Editing a nanobody against nucleoside 2-deoxyribosyltransferase

The target is nucleoside 2-deoxyribosyltransferase from Cladocopium goreaui: MEPDEPQADDEAMPSAAPRPGRCHLLLSGRFNSERVNNYMKAVKRRLEERRIPAYMVQAQVGQSFAELAWIGLSRAKGMVAFCTSDYGAYTGAGYETFHELEYAHDHQLQIFPIRLCEEWPPAPQDNPRGTIQNKLVFKNGLAFIDDRQMNNAEGAADQIADSVTSSGILFN

The starting nanobody, numbered sequentially rather than by an antibody scheme: QVQLQESGGGLVQAGGSLRLSCAASGNIFSNNPNGWYRQAPGKEREFVAAIASETLKFYADSVKGRFTISRDNAKNTVYLQMNSLKPEDTAVYYCASEAREYWGQGTQVTVSS

Structure prediction before any mutation:
Amino acid sequence: MEPDEPQADDEAMPSAAPRPGRCHLLLSGRFNSERVNNYMKAVKRRLEERRIPAYMVQAQVGQSFAELAWIGLSRAKGMVAFCTSDYGAYTGAGYETFHELEYAHDHQLQIFPIRLCEEWPPAPQDNPRGTIQNKLVFKNGLAFIDDRQMNNAEGAADQIADSVTSSGILFN
Amino acid sequence: QVQLQESGGGLVQAGGSLRLSCAASGNIFSNNPNGWYRQAPGKEREFVAAIASETLKFYADSVKGRFTISRDNAKNTVYLQMNSLKPEDTAVYYCASEAREYWGQGTQVTVSS
Repeated sequence: MEPDEPQADDEAMPSAAPRPGRCHLLLSGRFNSERVNNYMKAVKRRLEERRIPAYMVQAQVGQSFAELAWIGLSRAKGMVAFCTSDYGAYTGAGYETFHELEYAHDHQLQIFPIRLCEEWPPAPQDNPRGTIQNKLVFKNGLAFIDDRQMNNAEGAADQIADSVTSSGILFN
Repeated sequence: QVQLQESGGGLVQAGGSLRLSCAASGNIFSNNPNGWYRQAPGKEREFVAAIASETLKFYADSVKGRFTISRDNAKNTVYLQMNSLKPEDTAVYYCASEAREYWGQGTQVTVSS
């Protein structure tokens, strides 16, 4: 049985080691294709290799998707927006990317857009509110990472990590 | 210090309704009450509902359609309207801050059959 933590070799830490409040970049995107899902996972893996915690909502058997989505959103220090052409579209599933984007914008979280579509900002045809929210956030001077061919997840993640380091966003 | 205080619990017959309230006191910055969890005897604490905005609310599957979460920003208070209560809703209900750094002491809800 392993001990809960090595006690003799640890760095000095405050005795009230906190349950951290906001502790990751939320990966916001559509989970509607294997290609996009794999791209998001590759970005997540590379961010974690760069020691940047990244959260992608992935419910396993027995887990509440609603709780995992809430944890991801409520603990985010920033958000990576995987901007496919249908970013912000209605899905009917209850957890919509345009709501996540609205939350991040209203809470002044730093937002890292990855452009994965030709039309910029994305303008989902079936959701004018999602189109308006995308325009509000992405059109007004927010720089994006261009990976429209969806083939350089590591480069996109590295640009995010470099930006995180230079901006002083700290993760506990 | 932020303190969260639940109220509105009690004993109710199955099919009845209760409204829980959670108010924050103390220094209030980004630690507003935003969600509800519950714990039945001998079980782990489980998620019930959370509110991120008026248009973005989260519910456990077991309470969808019966419970409604809302928030009064002026009072820094979160409400849980619980309708069509069932004996399996019996638990201590806890409110939590947005990042779940702070928890209330809990309020007992008992639903008799």

All structures and binding changes here are computed predictions, not experimental observations.

1. Under N34L+E98V+E101W, predicted binding is far worse. In the parent sequence, binder N34 rests against target W70, binder E98 hydrogen-bonds to target Y103, and binder E101 grazes target R19. Valine cannot keep that hydrogen bond, but the variant has no reliable pose, so the cause is uncertain.

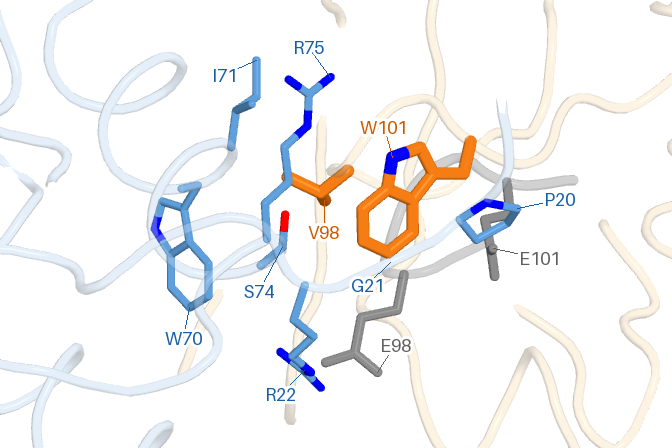
E101W and E98V, with old side chains in gray, new ones in orange, and target residues including P20, W70 and R75 in blue. Here and below, any dashes link polar atoms that lie close in one sampled model; the text counts only contacts that most of the models share.

2. As for A50F+A52V+F58D+R100F, the binder is expected to bind far worse. Binder A50 and F58 both lie against target W70 in the parent sequence. A ring at 50 may crowd that tryptophan, and aspartate at 58 would put a charge on a nonpolar patch, though no dependable pose confirms either idea.

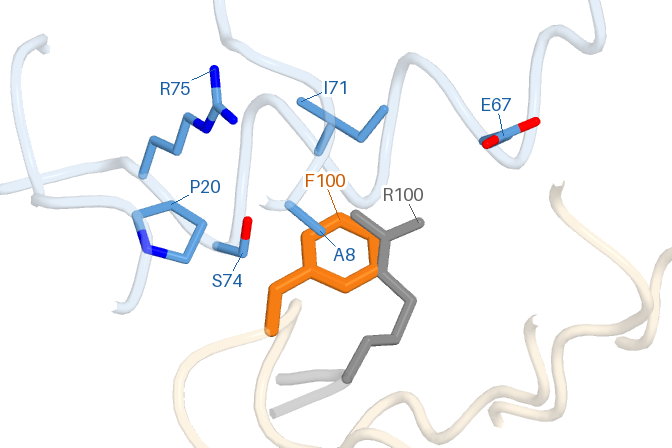
R100F near target E67, I71 and R75.

3. The predicted annotation for N34Q+L56E+K57S+F58G is strongly affinity-reducing. The edits remove the binder side chains covering target L73 and H99 (position 56) and target A66, A69 and W70 (position 58). Lost hydrophobic packing is a plausible cause, although the variant cannot be placed with confidence.

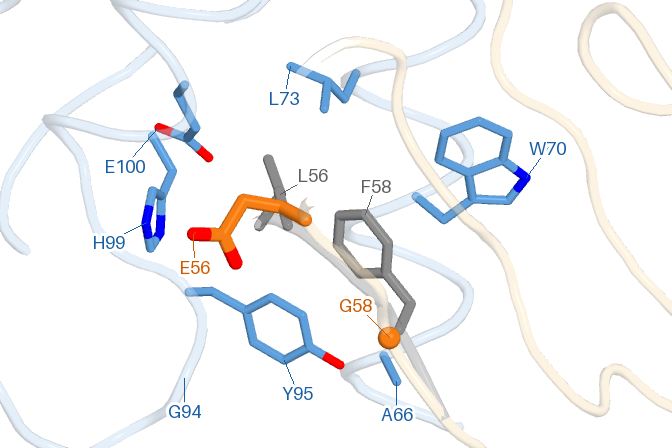
L56E and F58G laid onto the parent pose, near target A66, W70, L73 and H99.

4. Benchmarked against the parent sequence, S53T+F58L ranks higher for predicted binding. Binder T53 meets target Y103, where serine had no steady contact, and the smaller L58 still covers target A69 and W70. The binder shifts, moving its A52 from target Y103 to W70 and bringing its L56 onto target Y95, while hydrogen bonds to target E67 and H99 are lost. Better nonpolar fit may outweigh those losses. Both edits enter the parent sequence.

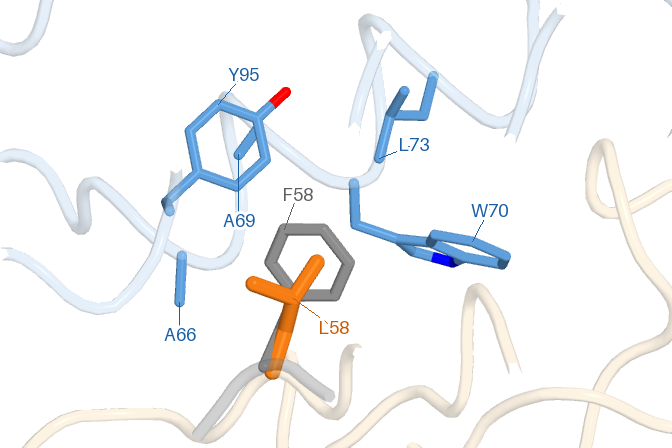
F58L beside target A66, A69 and W70.

5. In summary, L56F+E98I+A99S is a large predicted setback. In the parent sequence, binder E98 now forms a salt bridge with target R22 and hydrogen bonds with target Y103 and H107. An isoleucine side chain can make none of these, and no reliable pose shows what replaces them.

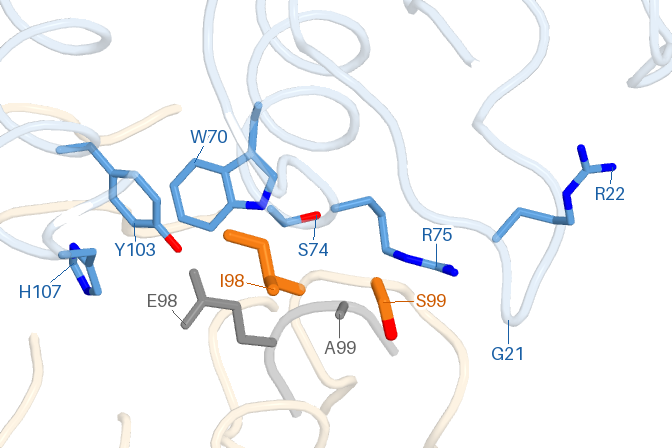
E98I and A99S near target R22, Y103 and H107.

6. Under E54P+E98I+A99S, modelled binding is far worse. Binder I98 lies against target W70, Y103 and H107 without the glutamate's polar bonds. Binder residue 99 leaves target G21 and only brushes S74, while binder P54 scarcely reaches target D106. The shifted pose seems to gain too little for what it gives up.

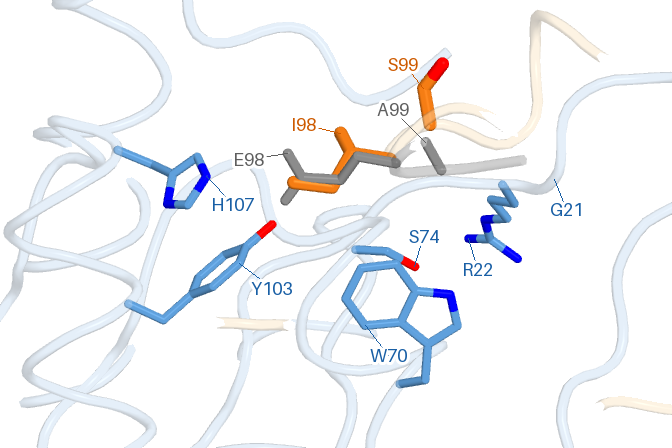
E98I and A99S with target G21, W70, Y103 and H107.

7. As for N34M+L56F+E98I, the binder ends up with far weaker predicted binding. The edits alter side chains touching target W70, Y95 and H99 and again remove the charge facing target R22. With no trustworthy pose, their effects cannot be traced.

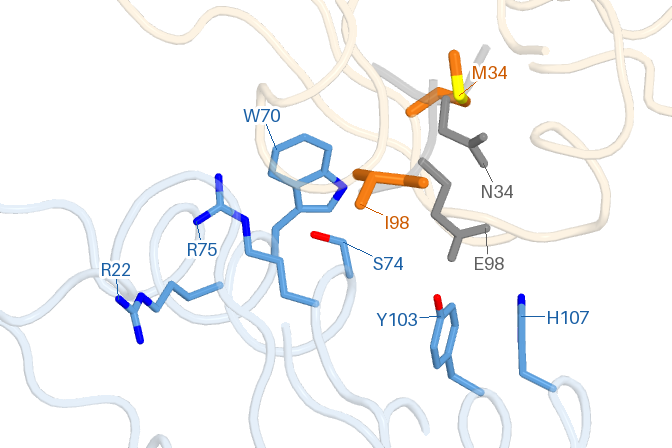
E98I and N34M near target R22, W70 and Y103.

8. The computed annotation for L56F+E98I is strongly affinity-reducing. Binder F56 keeps target H99 but trades Y95 for L73, and binder I98 is left with only target W70. The binder moves, gaining hydrogen bonds to target H107 and E67 but losing the packing of its own N34 and T53. Either edit could be responsible.

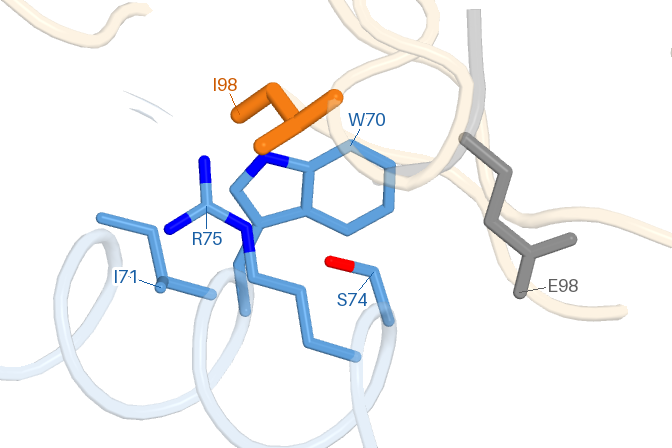
E98I, with the parent binder laid onto the new pose, near target W70, I71 and S74.

9. Against the parent sequence, A52L+L56F+L58I ranks far lower for predicted binding. Binder L52 and F56 both add contact with target L73, while I58 exchanges target A69 for A66. The pose shifts, and binder E98 loses its hydrogen bonds to target Y103 and H107. Extra bulk in CDR2, the second binding loop, may thus disturb contacts made by the third, CDR3.

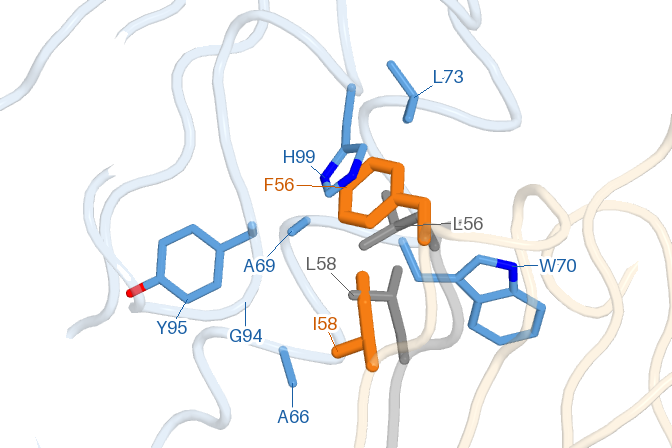
L56F and L58I among target A66, W70, L73 and Y95.

10. N34M+L56F amounts to a large predicted setback. Binder F56 leaves target Y95 and spreads over L73, H99, E100 and Y103, while binder M34 only skims target W70. Binder E98 again loses its hydrogen bonds as the pose moves. A side chain can touch more of the target without improving the whole interface.

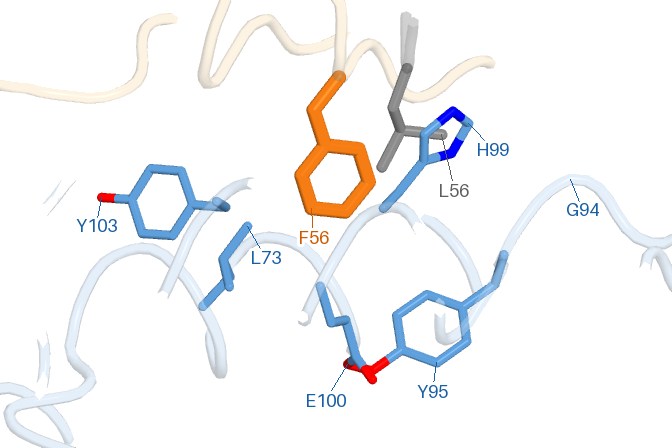
L56F with target L73, Y95, H99 and Y103.

11. Under A52I+L56F+L58I+E101M, computed binding is far worse. The edited CDR2 reaches more of the target around L73, Y95 and Y103, while binder M101 keeps target P20 but loses G21. As in steps 9 and 10, F56 comes with a shifted pose and broken hydrogen bonds at binder E98, suggesting a shared cause.

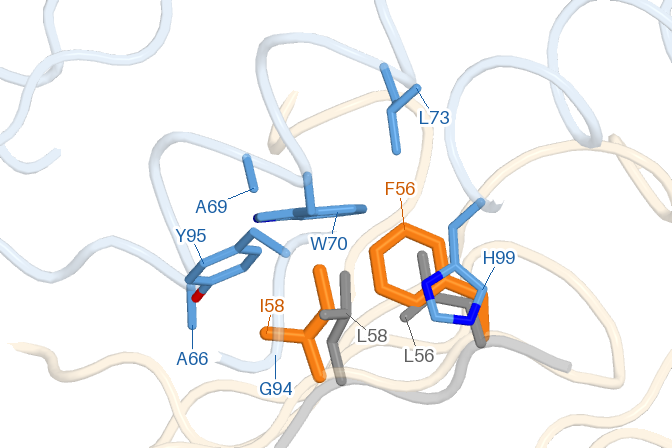
L58I and L56F beside target A66, W70, L73 and Y95.

12. As for L56I+A99Y+E101Q, the binder is predicted to bind far worse. In the parent sequence, binder A99 and E101 sit against the target loop around G21, where tyrosine may be too large. Isoleucine also changes the shape presented to target Y95 and H99. The pose is too uncertain to test either explanation.

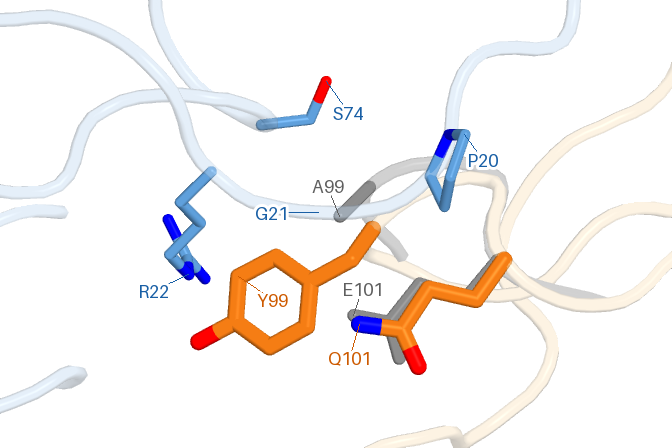
A99Y and E101Q laid onto the parent pose, near target P20, G21 and R22.

13. The predicted annotation for A50L+A99K+R100D is strongly affinity-reducing. Binder R100 lies on target I71 near the positive R75, so reversing its charge looks attractive. However, binder K99 could bring a new positive charge near target R22, and L50 could crowd target W70. No reliable pose emerges to separate these effects.

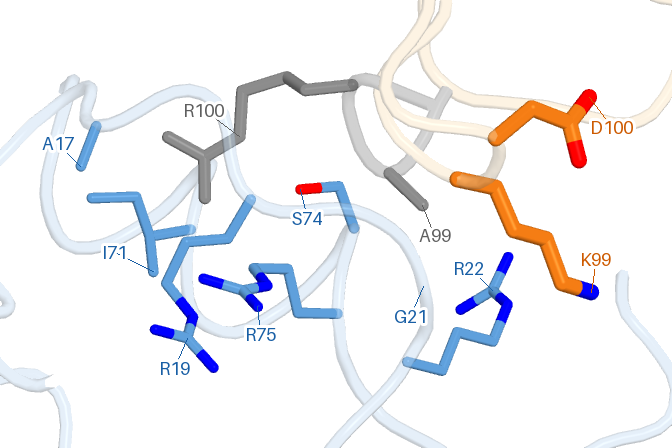
A99K and R100D laid onto the parent pose, near target R22, I71 and R75.

14. Benchmarked against the parent sequence, A52V+E98I+E101D ranks higher for modelled binding. Binder V52 moves from target W70 to L73 and Y103, and binder D101 keeps target P20. Binder I98 gives up the glutamate's polar bonds but settles on target W70, I71 and S74, with a backbone hydrogen bond to R75. In the shifted pose, binder N31 and Y37 hydrogen-bond to target H107 and E67, respectively. E98I also appears in steps 5 to 8, so its value probably depends on the accompanying edits. All three edits enter the parent sequence.

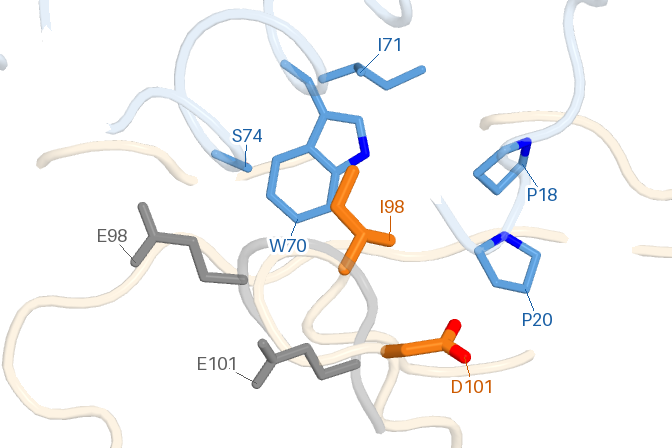
E98I and E101D, with the parent binder laid onto the new pose, near target P20, W70 and I71.

15. In summary, L56F+A99S is a large computed setback. Binder F56 again trades target Y95 for L73, S99 loses the alanine's packing against target S74, and binder D101 comes off target P20. Every variant carrying L56F fares badly, which suggests that the ring fits poorly, although it is never tested alone.

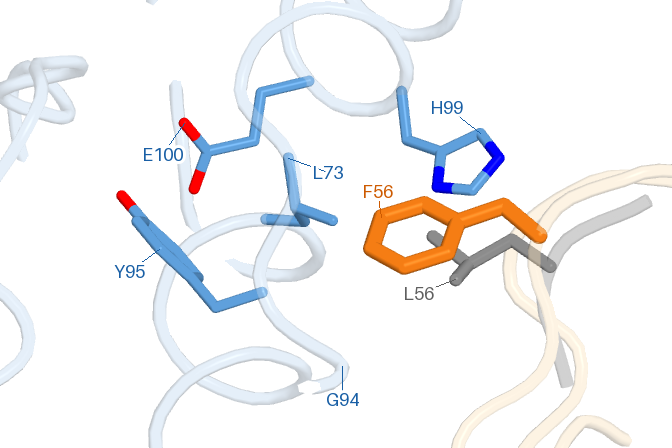
L56F near target L73, Y95 and H99.

16. Under N34M+V52I+T55S+I98L, predicted binding is better. Binder I52 keeps target L73 and Y103 and adds W70. Binder L98 retains target W70, I71 and the backbone hydrogen bond, and now leans on target R75, which also gains a salt bridge to binder D101. Binder positions 34 and 55 make only glancing contact before and after, so the gain more plausibly comes from 52 and 98, though no variant isolates them. All four edits enter the parent sequence.

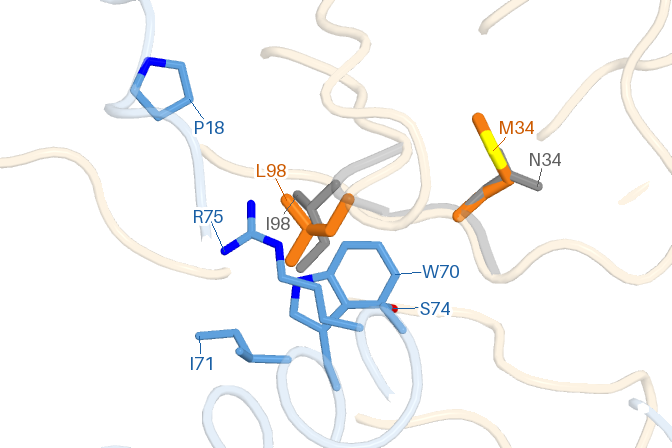
I98L and N34M with target W70, I71 and R75.

17. As for Y59D+A96T+L98F, the binder ends up with far weaker predicted binding. Binder F98 keeps the backbone hydrogen bond to target R75 but loses the leucine's packing against W70, I71 and R75, and binder W103 leaves target P18. Binder positions 59 and 96 remain marginal contacts. The ring may fit poorly at 98, though the other edits could contribute.

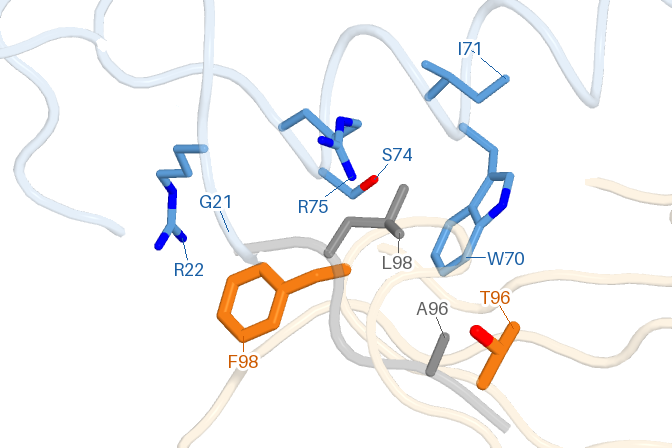
L98F and A96T near target W70, I71 and R75.

The best design is the one from step 16, with far better predicted binding than the start and a confidently modelled interface. It carries N34M+A52I+S53T+T55S+F58L+E98L+E101D: QVQLQESGGGLVQAGGSLRLSCAASGNIFSNNPMGWYRQAPGKEREFVAAIITESLKLYADSVKGRFTISRDNAKNTVYLQMNSLKPEDTAVYYCASLARDYWGQGTQVTVSS

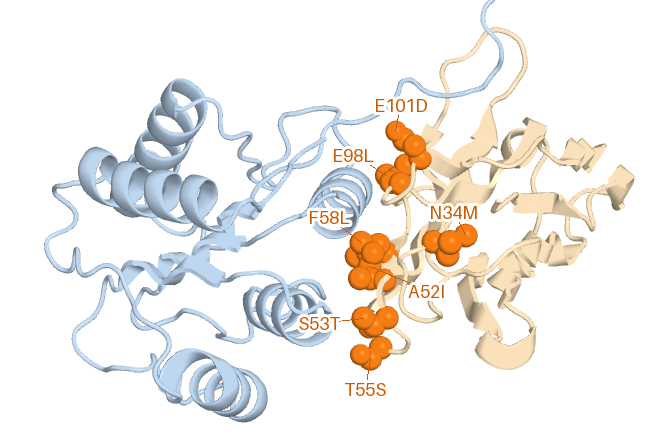
The final complex, with the target in pale blue, the binder in pale orange, and side chains that differ from the start as orange spheres.

The predictions favor a binder that surrounds target W70 and its helix with closely fitting nonpolar surface. Binder P33, Y37, F47 and the small A50 supply part of it. Medium aliphatic side chains supply the rest: isoleucine at 52 reaches target L73 and Y103, leucine at 58 covers target A66 and A69, and leucine at 98 covers target I71 and R75. Beside them, leucine at 56 suits target Y95 and H99.

Around this core, the predictions favor polar partners: binder Y37 for target E67, a backbone hydrogen bond between binder N31 and target H107, and aspartate at 101 for target R75 and the backbone of target G21.

They disfavor variants with phenylalanine at binder 56 or 98, larger residues in place of A50 or A99, or aspartate or glycine at 58. Each of these warnings comes from combined edits, so it describes a pattern rather than the isolated effect of one residue.